# Reshaping a nanobody against nitrite reductase

The target is nitrite reductase from a Chromatiales bacterium, possibly a single domain of it: MAKILIANRLTDGLVVFYAVDGNWVESIATGQMTFDDAAADRLLAAGLADEHSNRVIDPRLIDVTKTAGKLIPAVLREAIRAHGPTIAVDRTL

The starting nanobody, numbered sequentially along its chain, is: QVQLQESGGGLVQAGGSLRLSCAASGRTISTFLMGWFRQAPGKEREFVAAIGGVDSPTNYADSVKGRFTISRDNAKNTVYLQMNSLKPEDTAVYYCAAFERRPGGRIDRYWGQGTQVTVSS

Modelled complex:
């Protein structure tokens, strides 16, 4: 199952995804997908580095499925987090 | 559970080298993402380097690229940080960390107690 890296941006609390270009972006569609453990380790290492640089909070690898070209989180908790502030209002800072 | 013990810290002159070791016990860490972090007095802990469990991909903080090398020896259940061309700003307590990927996307995190590195000018 493919994985992407999710976190919360420190400056505004928004849910962000680690993109292919190394930036954190608000759309899950631009999340860098990984299909093996070595690639997942590289994503996680990047997320941990950015957490310690105070750019993001709580980076995690989440499982996604690809349906008709769309990335869908496999776990309900992560699906709620990934759909942005209206779903995650009770979890905002 | 995983216990991590750092060693190899000490006092060294600027331009010198040190090698840190992180010995793990309790469980095999061959599949874990392993990392080094450091904390200088009055500062927050910052990332230094990481090495993956599979194919051992590496990642380095910009401030240490080209000077520091992370490596692992799975037969000894140990991770190393070779630190060359040391600078006074490298002075910190260095922590080893292990990150175990768990089902459901969770990451279990394990930390060592730290080893002091002091770089004099």
């Amino acid at each position: 199952m493919a994985k992407i890296l999710i976190a919360n941006r420190l400056t505004d609390g928004l849910v962000v995804f680690y993109a292919v270009d190394g930036n954190w972006v608000e759309s899950i569609a631009t999340g860098q997908m990984t299909f093996d453990d070595a690639a997942a380790d590289r994503l996680l290492a990047a997320g941990l580095a950015d957490e310690h640089s105070n750019r993001v909070i709580d980076p995690r690898l989440i499982d996604v499925t690809k349906t008709a070209g769309k990335l869908i989180p496999a776990v309900l908790r992560e699906a709620i987090r990934a759909h942005g502030p209206t779903i995650a209002v009770d979890r905002t800072l | 559970q995983v216990q991590l013990q750092e060693s190899g810290g000490g006092l060294v002159q600027a331009g010198g080298s040190l090698r840190l070791s992180c010995a793990a016990s309790g469980r095999t860490i061959s599949t874990f993402l392993m990392g080094w972090f450091r904390q200088a007095p009055g500062k927050e802990r910052e990332f230094v380097a990481a090495i993956g469990g599979v194919d051992s991909p590496t990642n380095y903080a910009d401030s240490v690229k080209g000077r520091f090398t992370i490596s692992r020896d799975n037969a000894k259940n140990t991770v190393y940080l070779q630190m060359n061309s040391l600078k006074p700003e490298d002075t910190a307590v260095y922590y080893c960390a292990a990150f175990e990927r768990r089902p459901g996307g969770r990451i279990d995190r394990y930390w060592g107690q730290g080893t002091q590195v002091t770089v004099s000018s």

Every structure here is computed, and every verdict on binding comes from a prediction of the interface rather than a measurement.

## CDR3 and CDR2 along the target's strand and helix

We begin with p.Gly105Tyr, which gives a large predicted loss against the starting design, our reference. Gly105, in the binder's CDR3, only grazes Arg60 and Leu61 on a strand of the target. With tyrosine there, the complex cannot be modelled reliably. A bulky ring may be hard to accommodate in the loop as it stands, and we keep the reference.

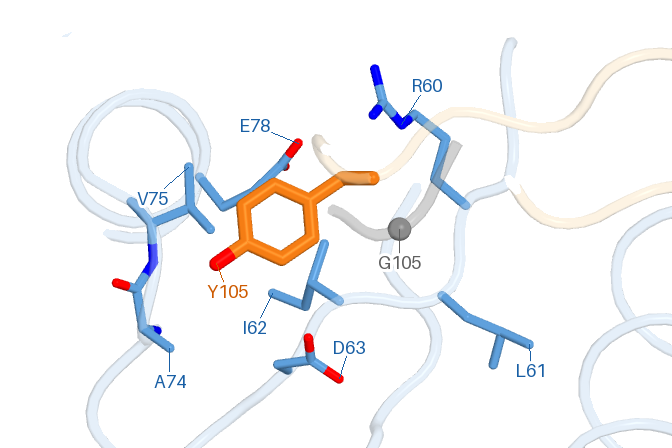
The p.Gly105Tyr mutant is laid onto the earlier pose near target Arg60 to Asp63 and Val75, with the old residue gray, the new one orange and the target blue. These views use one predicted model apiece and draw its polar contacts as dashes; the description keeps to bonds found in a majority of the models.

Next comes p.Asp55Ile/p.Arg101Asn/p.Gly104Gln, and it scores far below the reference. In the binder, Asp55 of CDR2 rests on target Ala38, while Gly104 has no lasting contact. Arg101 of CDR3 forms salt bridges with target Asp37 and Asp41 and lies against Leu44 and Leu61. Asparagine has neither that charge nor that reach, which may explain the uncertain pose, although any of the swaps could contribute.

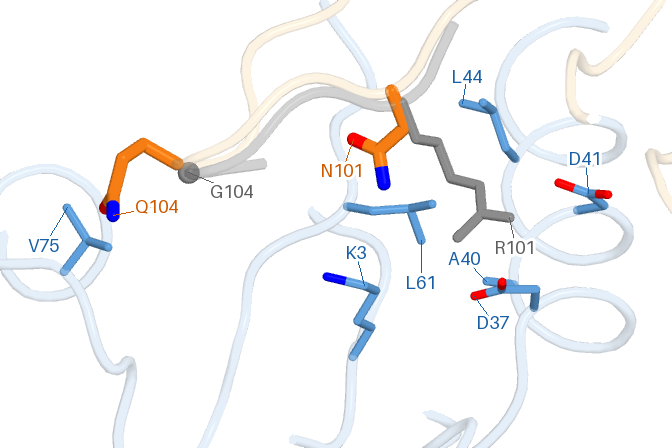
Swaps p.Arg101Asn/p.Gly104Gln are placed on the earlier pose near target Lys3, Asp37, Asp41, Leu44 and Leu61.

The mutant p.Asp55Gly/p.Thr58Val/p.Phe99Arg is strongly disfavored by the calculation and finds no dependable placement. It removes the Asp55 side chain from target Ala38 and alters binder Thr58, which has no regular partner. It also puts a charge where Phe99 of CDR3 covers target Leu48. Arginine against leucine is a plausible culprit, but it is not tested alone.

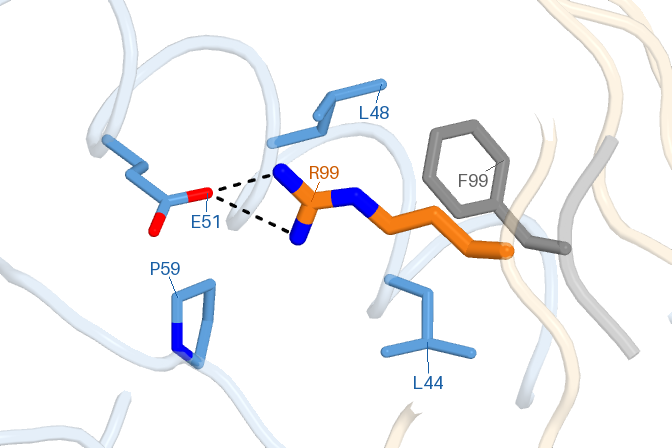
Here p.Phe99Arg appears with target Leu44, Leu48, Glu51 and Pro59.

## The binder's loops around target Asp37 to Ala45

With p.Phe32Asn, the design ranks lower. Phe32 in CDR1 makes no persistent contact with the target, yet the mutant's pose becomes unreliable. The contacts do not explain this; perhaps the ring supports the loop next to binder Leu33.

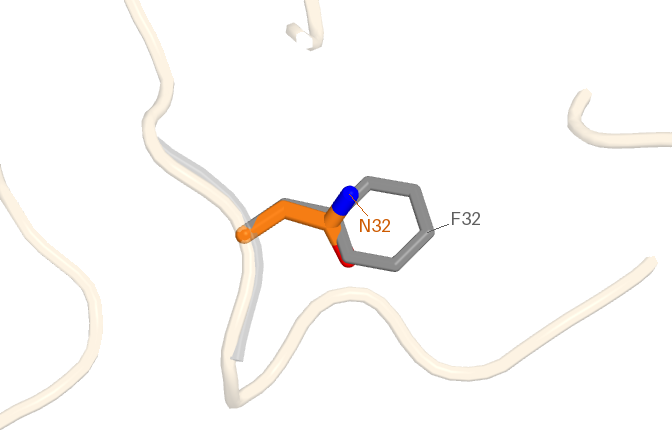
The p.Phe32Asn swap is laid onto the earlier pose, with no target residue near enough to draw.

For p.Ser56Ile, the predicted loss is large. Ser56 in CDR2 also lacks a stable partner, and again no trustworthy complex emerges. No lost contact accounts for it, though a branched hydrophobic side chain might distort the turn or crowd the nearby target helix.

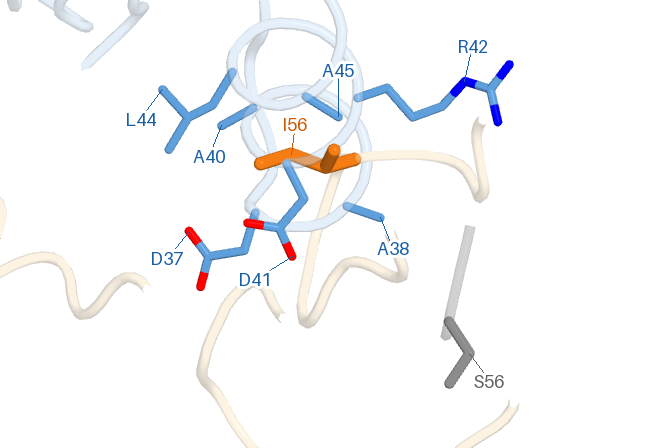
On the earlier pose, p.Ser56Ile is shown with target Asp37, Ala38, Asp41, Arg42 and their neighbors.

Now take p.Gly52Ala/p.Arg101Tyr/p.Arg106Asn, computed to be highly unfavorable. Binder Gly52 skims target Asp41, and binder Arg106 skims target Arg60. Tyrosine at 101 could in principle cover the target's leucines, but it cannot form salt bridges with the aspartates. That is a reasonable suspect for the ill-defined pose, with the other swaps possibly sharing the blame.

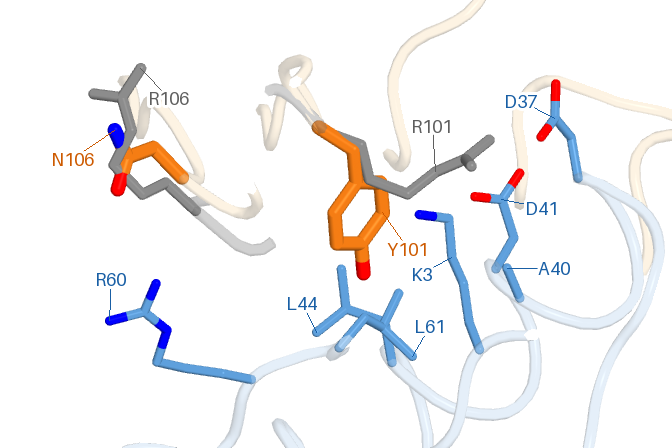
Swaps p.Arg101Tyr/p.Arg106Asn sit on the earlier pose near target Asp37, Asp41, Leu44, Arg60 and Leu61.

The single swap p.Arg106Phe ranks far lower than the reference. Taking a positive charge away from target Arg60 might sound helpful, but the calculation no longer settles on a complex. The original contact is too faint to explain that. Possibly this CDR3 arginine matters for the loop's shape or the binder's overall charge.

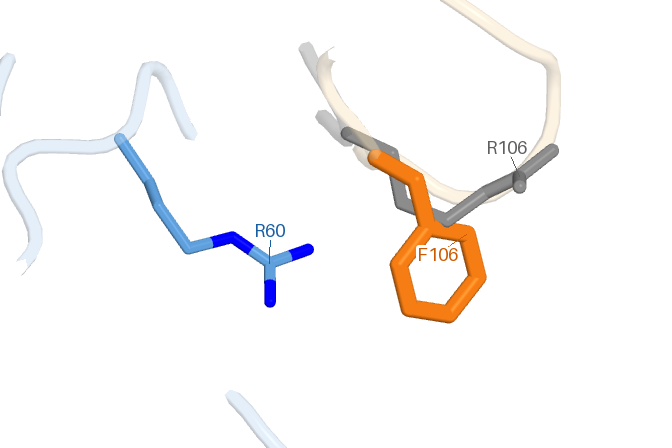
The p.Arg106Phe swap is overlaid on the earlier pose beside target Arg60.

Back in CDR1, p.Leu33Asp brings a large predicted loss. Binder Leu33 nestles against Leu44 and Ala45 on the target helix, and with aspartate no credible pose remains. The likely reason is that a carboxylate is costly to bury against nonpolar side chains, especially near the target's own Asp41.

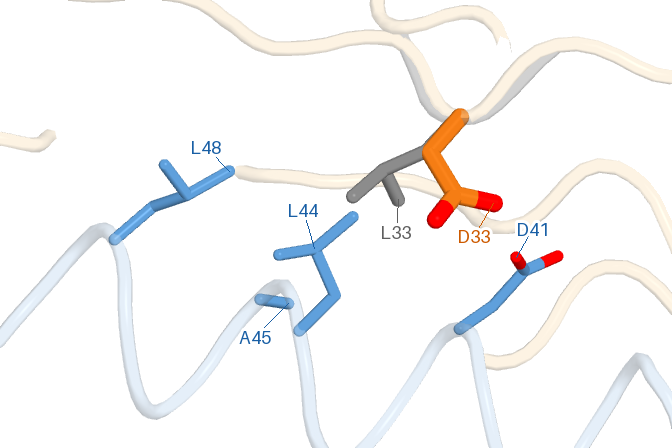
Laid onto the earlier pose, p.Leu33Asp is shown with target Asp41, Leu44, Ala45 and Leu48.

The combination p.Gly52Thr/p.Gly53His/p.Arg101Gly scores far below the reference, with its placement unresolved. Binder Gly52 brushes target Asp41, and the backbone of Gly53 hydrogen bonds to it. Larger residues may crowd that close approach, while glycine at 101 gives up everything the arginine side chain supplied. We cannot separate these effects.

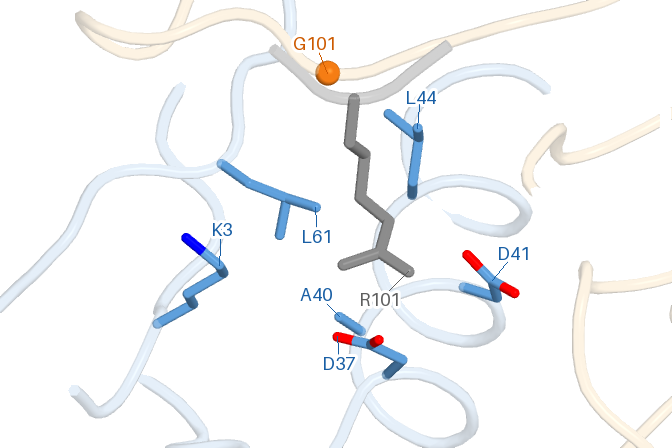
The p.Arg101Gly swap is set on the earlier pose among target Lys3, Asp37, Asp41, Leu44 and Leu61.

Then p.Val54Ser gives a predicted gain. Val54 in CDR2 leans on target Asp37, whereas the serine has no consistent contact, so no new interaction explains the result. One reading is that a small polar residue suits the surroundings of a carboxylate better than a hydrophobic one. This mutant becomes the reference.

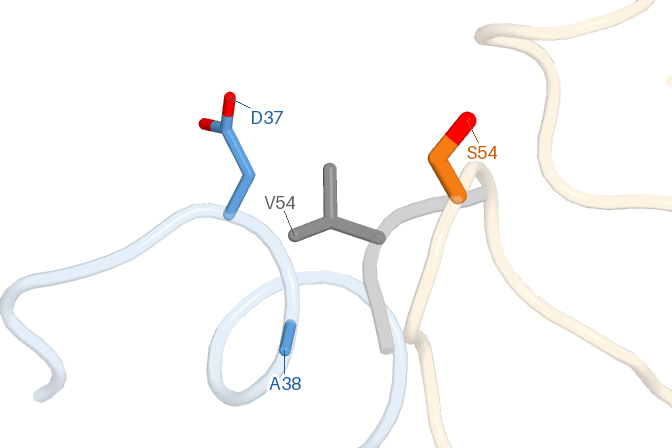
The p.Val54Ser swap is shown beside target Asp37 and Ala38.

## CDR3 between target Glu51 and Val75

On that background, p.Asn59Val/p.Phe99Ile/p.Gly105Tyr is disfavored by the calculation. Binder Val59 keeps the asparagine's contact with target Ala45 and adds Arg42. Ile99 still meets target Leu48, and Tyr105 reaches target Ile62. These contacts look reasonable and do not explain the loss, so touching more of the target is no guarantee. The reference stays.

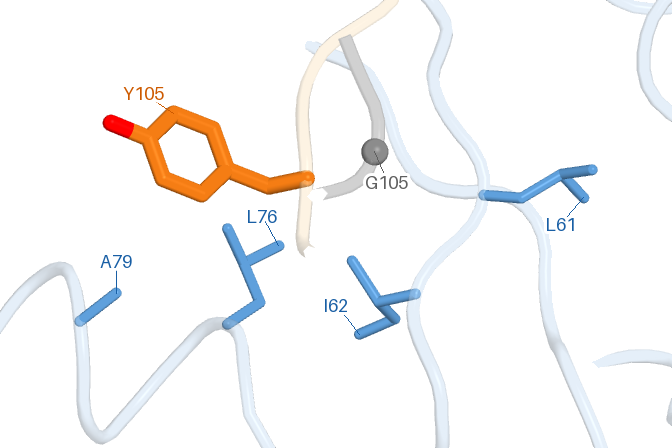
In this mutant, p.Gly105Tyr is shown with target Leu61, Ile62, Leu76 and Ala79.

We return to p.Gly105Tyr alone, now with Ser54 in place, and it ranks far lower than the reference. As before, the glycine's glancing contact with target Arg60 and Leu61 gives way to an uncertain complex. The change in CDR2 is evidently not enough to accommodate the tyrosine.

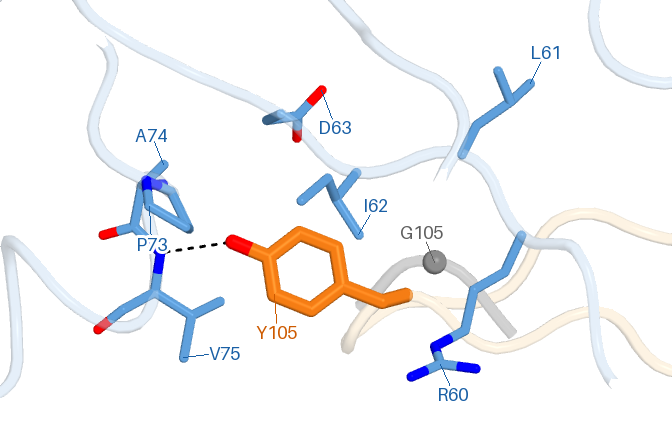
Here p.Gly105Tyr appears near target Arg60 to Asp63 and Pro73 to Val75.

Further along CDR3, p.Arg109Ile is computed to be strongly unfavorable. Binder Arg109 forms a salt bridge with target Glu51, which isoleucine cannot do, and the mutant has no well-defined pose. Because this swap stands alone, it is good evidence that the prediction depends on this arginine, probably through that charge pair.

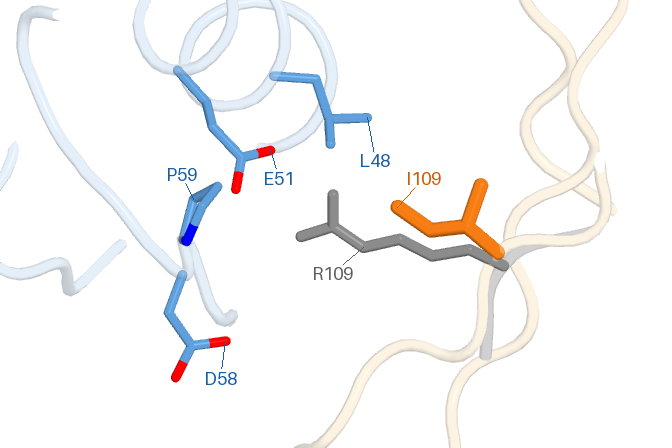
The p.Arg109Ile swap is laid onto the earlier pose near target Leu48, Glu51, Asp58 and Pro59.

The mutant p.Asn59Val/p.Gly105Tyr/p.Ile107Val scores above the reference. Binder Val59 again spans target Arg42 and Ala45. Val107 retains the isoleucine's contact with target Leu44 and also meets Arg60. Tyr105 now lies against target Ile62, Asp63 and Val75 and hydrogen bonds to Asp63, a natural role for a ring with a polar tip.

Tyrosine alone gives large predicted losses, so its setting appears to matter. Perhaps the smaller residue at 107 lets the loop seat it. However, the earlier mutant with Val59 and Tyr105 also carries Ile99, so that comparison does not isolate Val107. All three swaps go forward in the new reference.

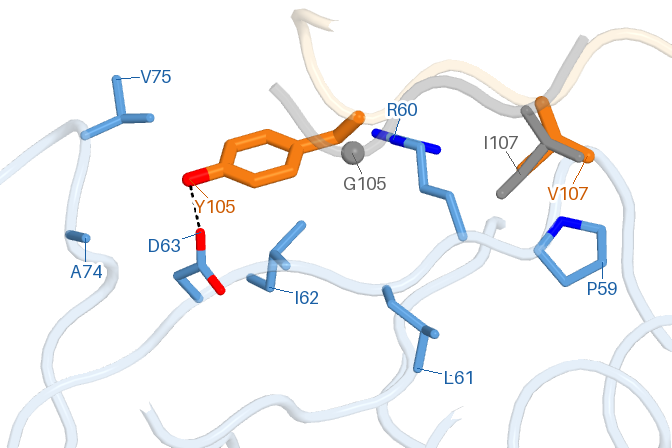
Swaps p.Gly105Tyr/p.Ile107Val are shown with target Pro59 to Asp63, Ala74 and Val75.

From there, p.Phe99Tyr/p.Arg101His/p.Tyr105Phe produces a large predicted loss. It adds a hydroxyl to the ring covering target Leu48 and removes the one that can bond to target Asp63. It also replaces binder Arg101, which in this reference lies against target Leu44 and Leu61, close to the like-charged Lys3. Histidine might ease that repulsion, but it is shorter and may lose the leucines. With the pose in doubt, no single swap can be blamed.

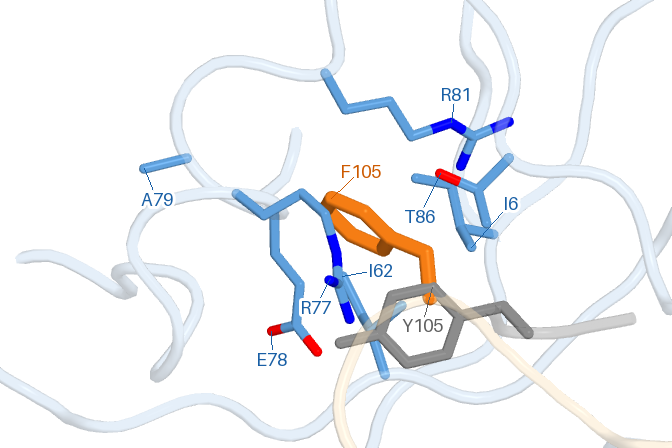
The p.Tyr105Phe swap is shown with target Ile6, Ile62, Arg77, Glu78, Ala79 and Arg81.

## The helix face from target Ala38 to Leu48

The mutant p.Gly53Ala/p.Asp55Gly/p.Phe99Ile is favored by the calculation. Binder Ala53 preserves the backbone hydrogen bond to target Asp41, and Ile99 keeps the contact with target Leu48. Asp55, by now only brushing target Ala38, becomes a glycine with no lasting contact. Elsewhere, binder Leu33 gains target Asp41, while binder Val59 loses Arg42.

Removing a negative charge near an acidic stretch of helix may help. Yet Gly55 and Ile99 each appear in an earlier disfavored mutant, so we can credit only the combination, which becomes the reference.

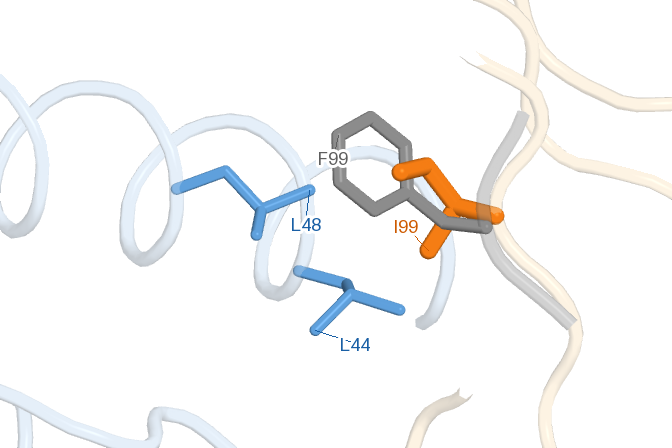
The p.Phe99Ile swap is shown beside target Leu44 and Leu48.

## What the target asks of a binder

The best design overall carries p.Gly53Ala/p.Val54Ser/p.Asp55Gly/p.Asn59Val/p.Phe99Ile/p.Gly105Tyr/p.Ile107Val. It ranks far higher than the start, and its interface is predicted with confidence.

Its sequence is: QVQLQESGGGLVQAGGSLRLSCAASGRTISTFLMGWFRQAPGKEREFVAAIGASGSPTVYADSVKGRFTISRDNAKNTVYLQMNSLKPEDTAVYYCAAIERRPGYRVDRYWGQGTQVTVSS

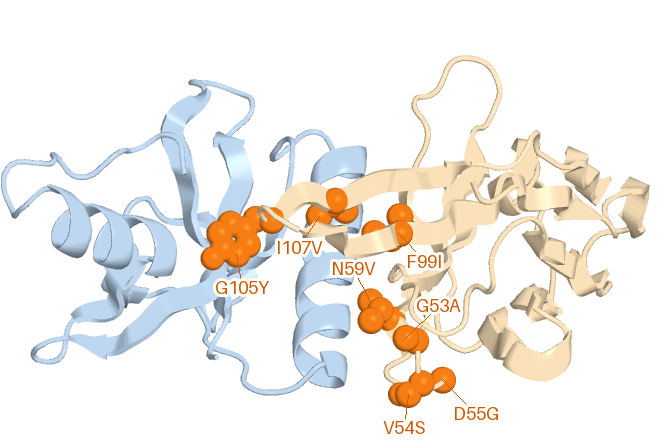
The whole final complex has the target in pale blue, the binder in pale orange and the side chains that differ from the start as orange spheres.

The predictions favor nonpolar cover for the target's helix face at Leu44, Ala45, Leu48 and Ala49, supplied by binder Leu33, Phe47, Val59, Ile99 and Val107. Binder Pro57 rests on target Ala38 and Arg42. The framework takes part too: binder Phe37, Arg45 and Trp111 surround target His52, and binder Glu44 hydrogen bonds to target Asn54, though these positions are never varied.

At the helix's acidic residues, the predictions favor long, positive side chains. Binder Arg109 pairs with target Glu51. Binder Arg101 pairs with target Asp37 and covers Leu44 and Leu61, despite the nearby Lys3. Every mutant replacing it ranks far lower, though always with other swaps present.

In CDR2, small residues at 53 to 55 are favored, with the backbone of 53 bonded to target Asp41. At the target's strand, binder Tyr105 can engage Ile62 and Asp63 along with nearby Val75, but the gain appears only when it is introduced with Val59 and Val107.

The calculations argue against a charge at binder position 33, a hydrophobic replacement for Arg106 or Arg109, and tyrosine at 105 on its own. They also caution against treating binder Phe32 and Ser56 as free to change, since swaps there bring predicted losses even though neither holds on to the target.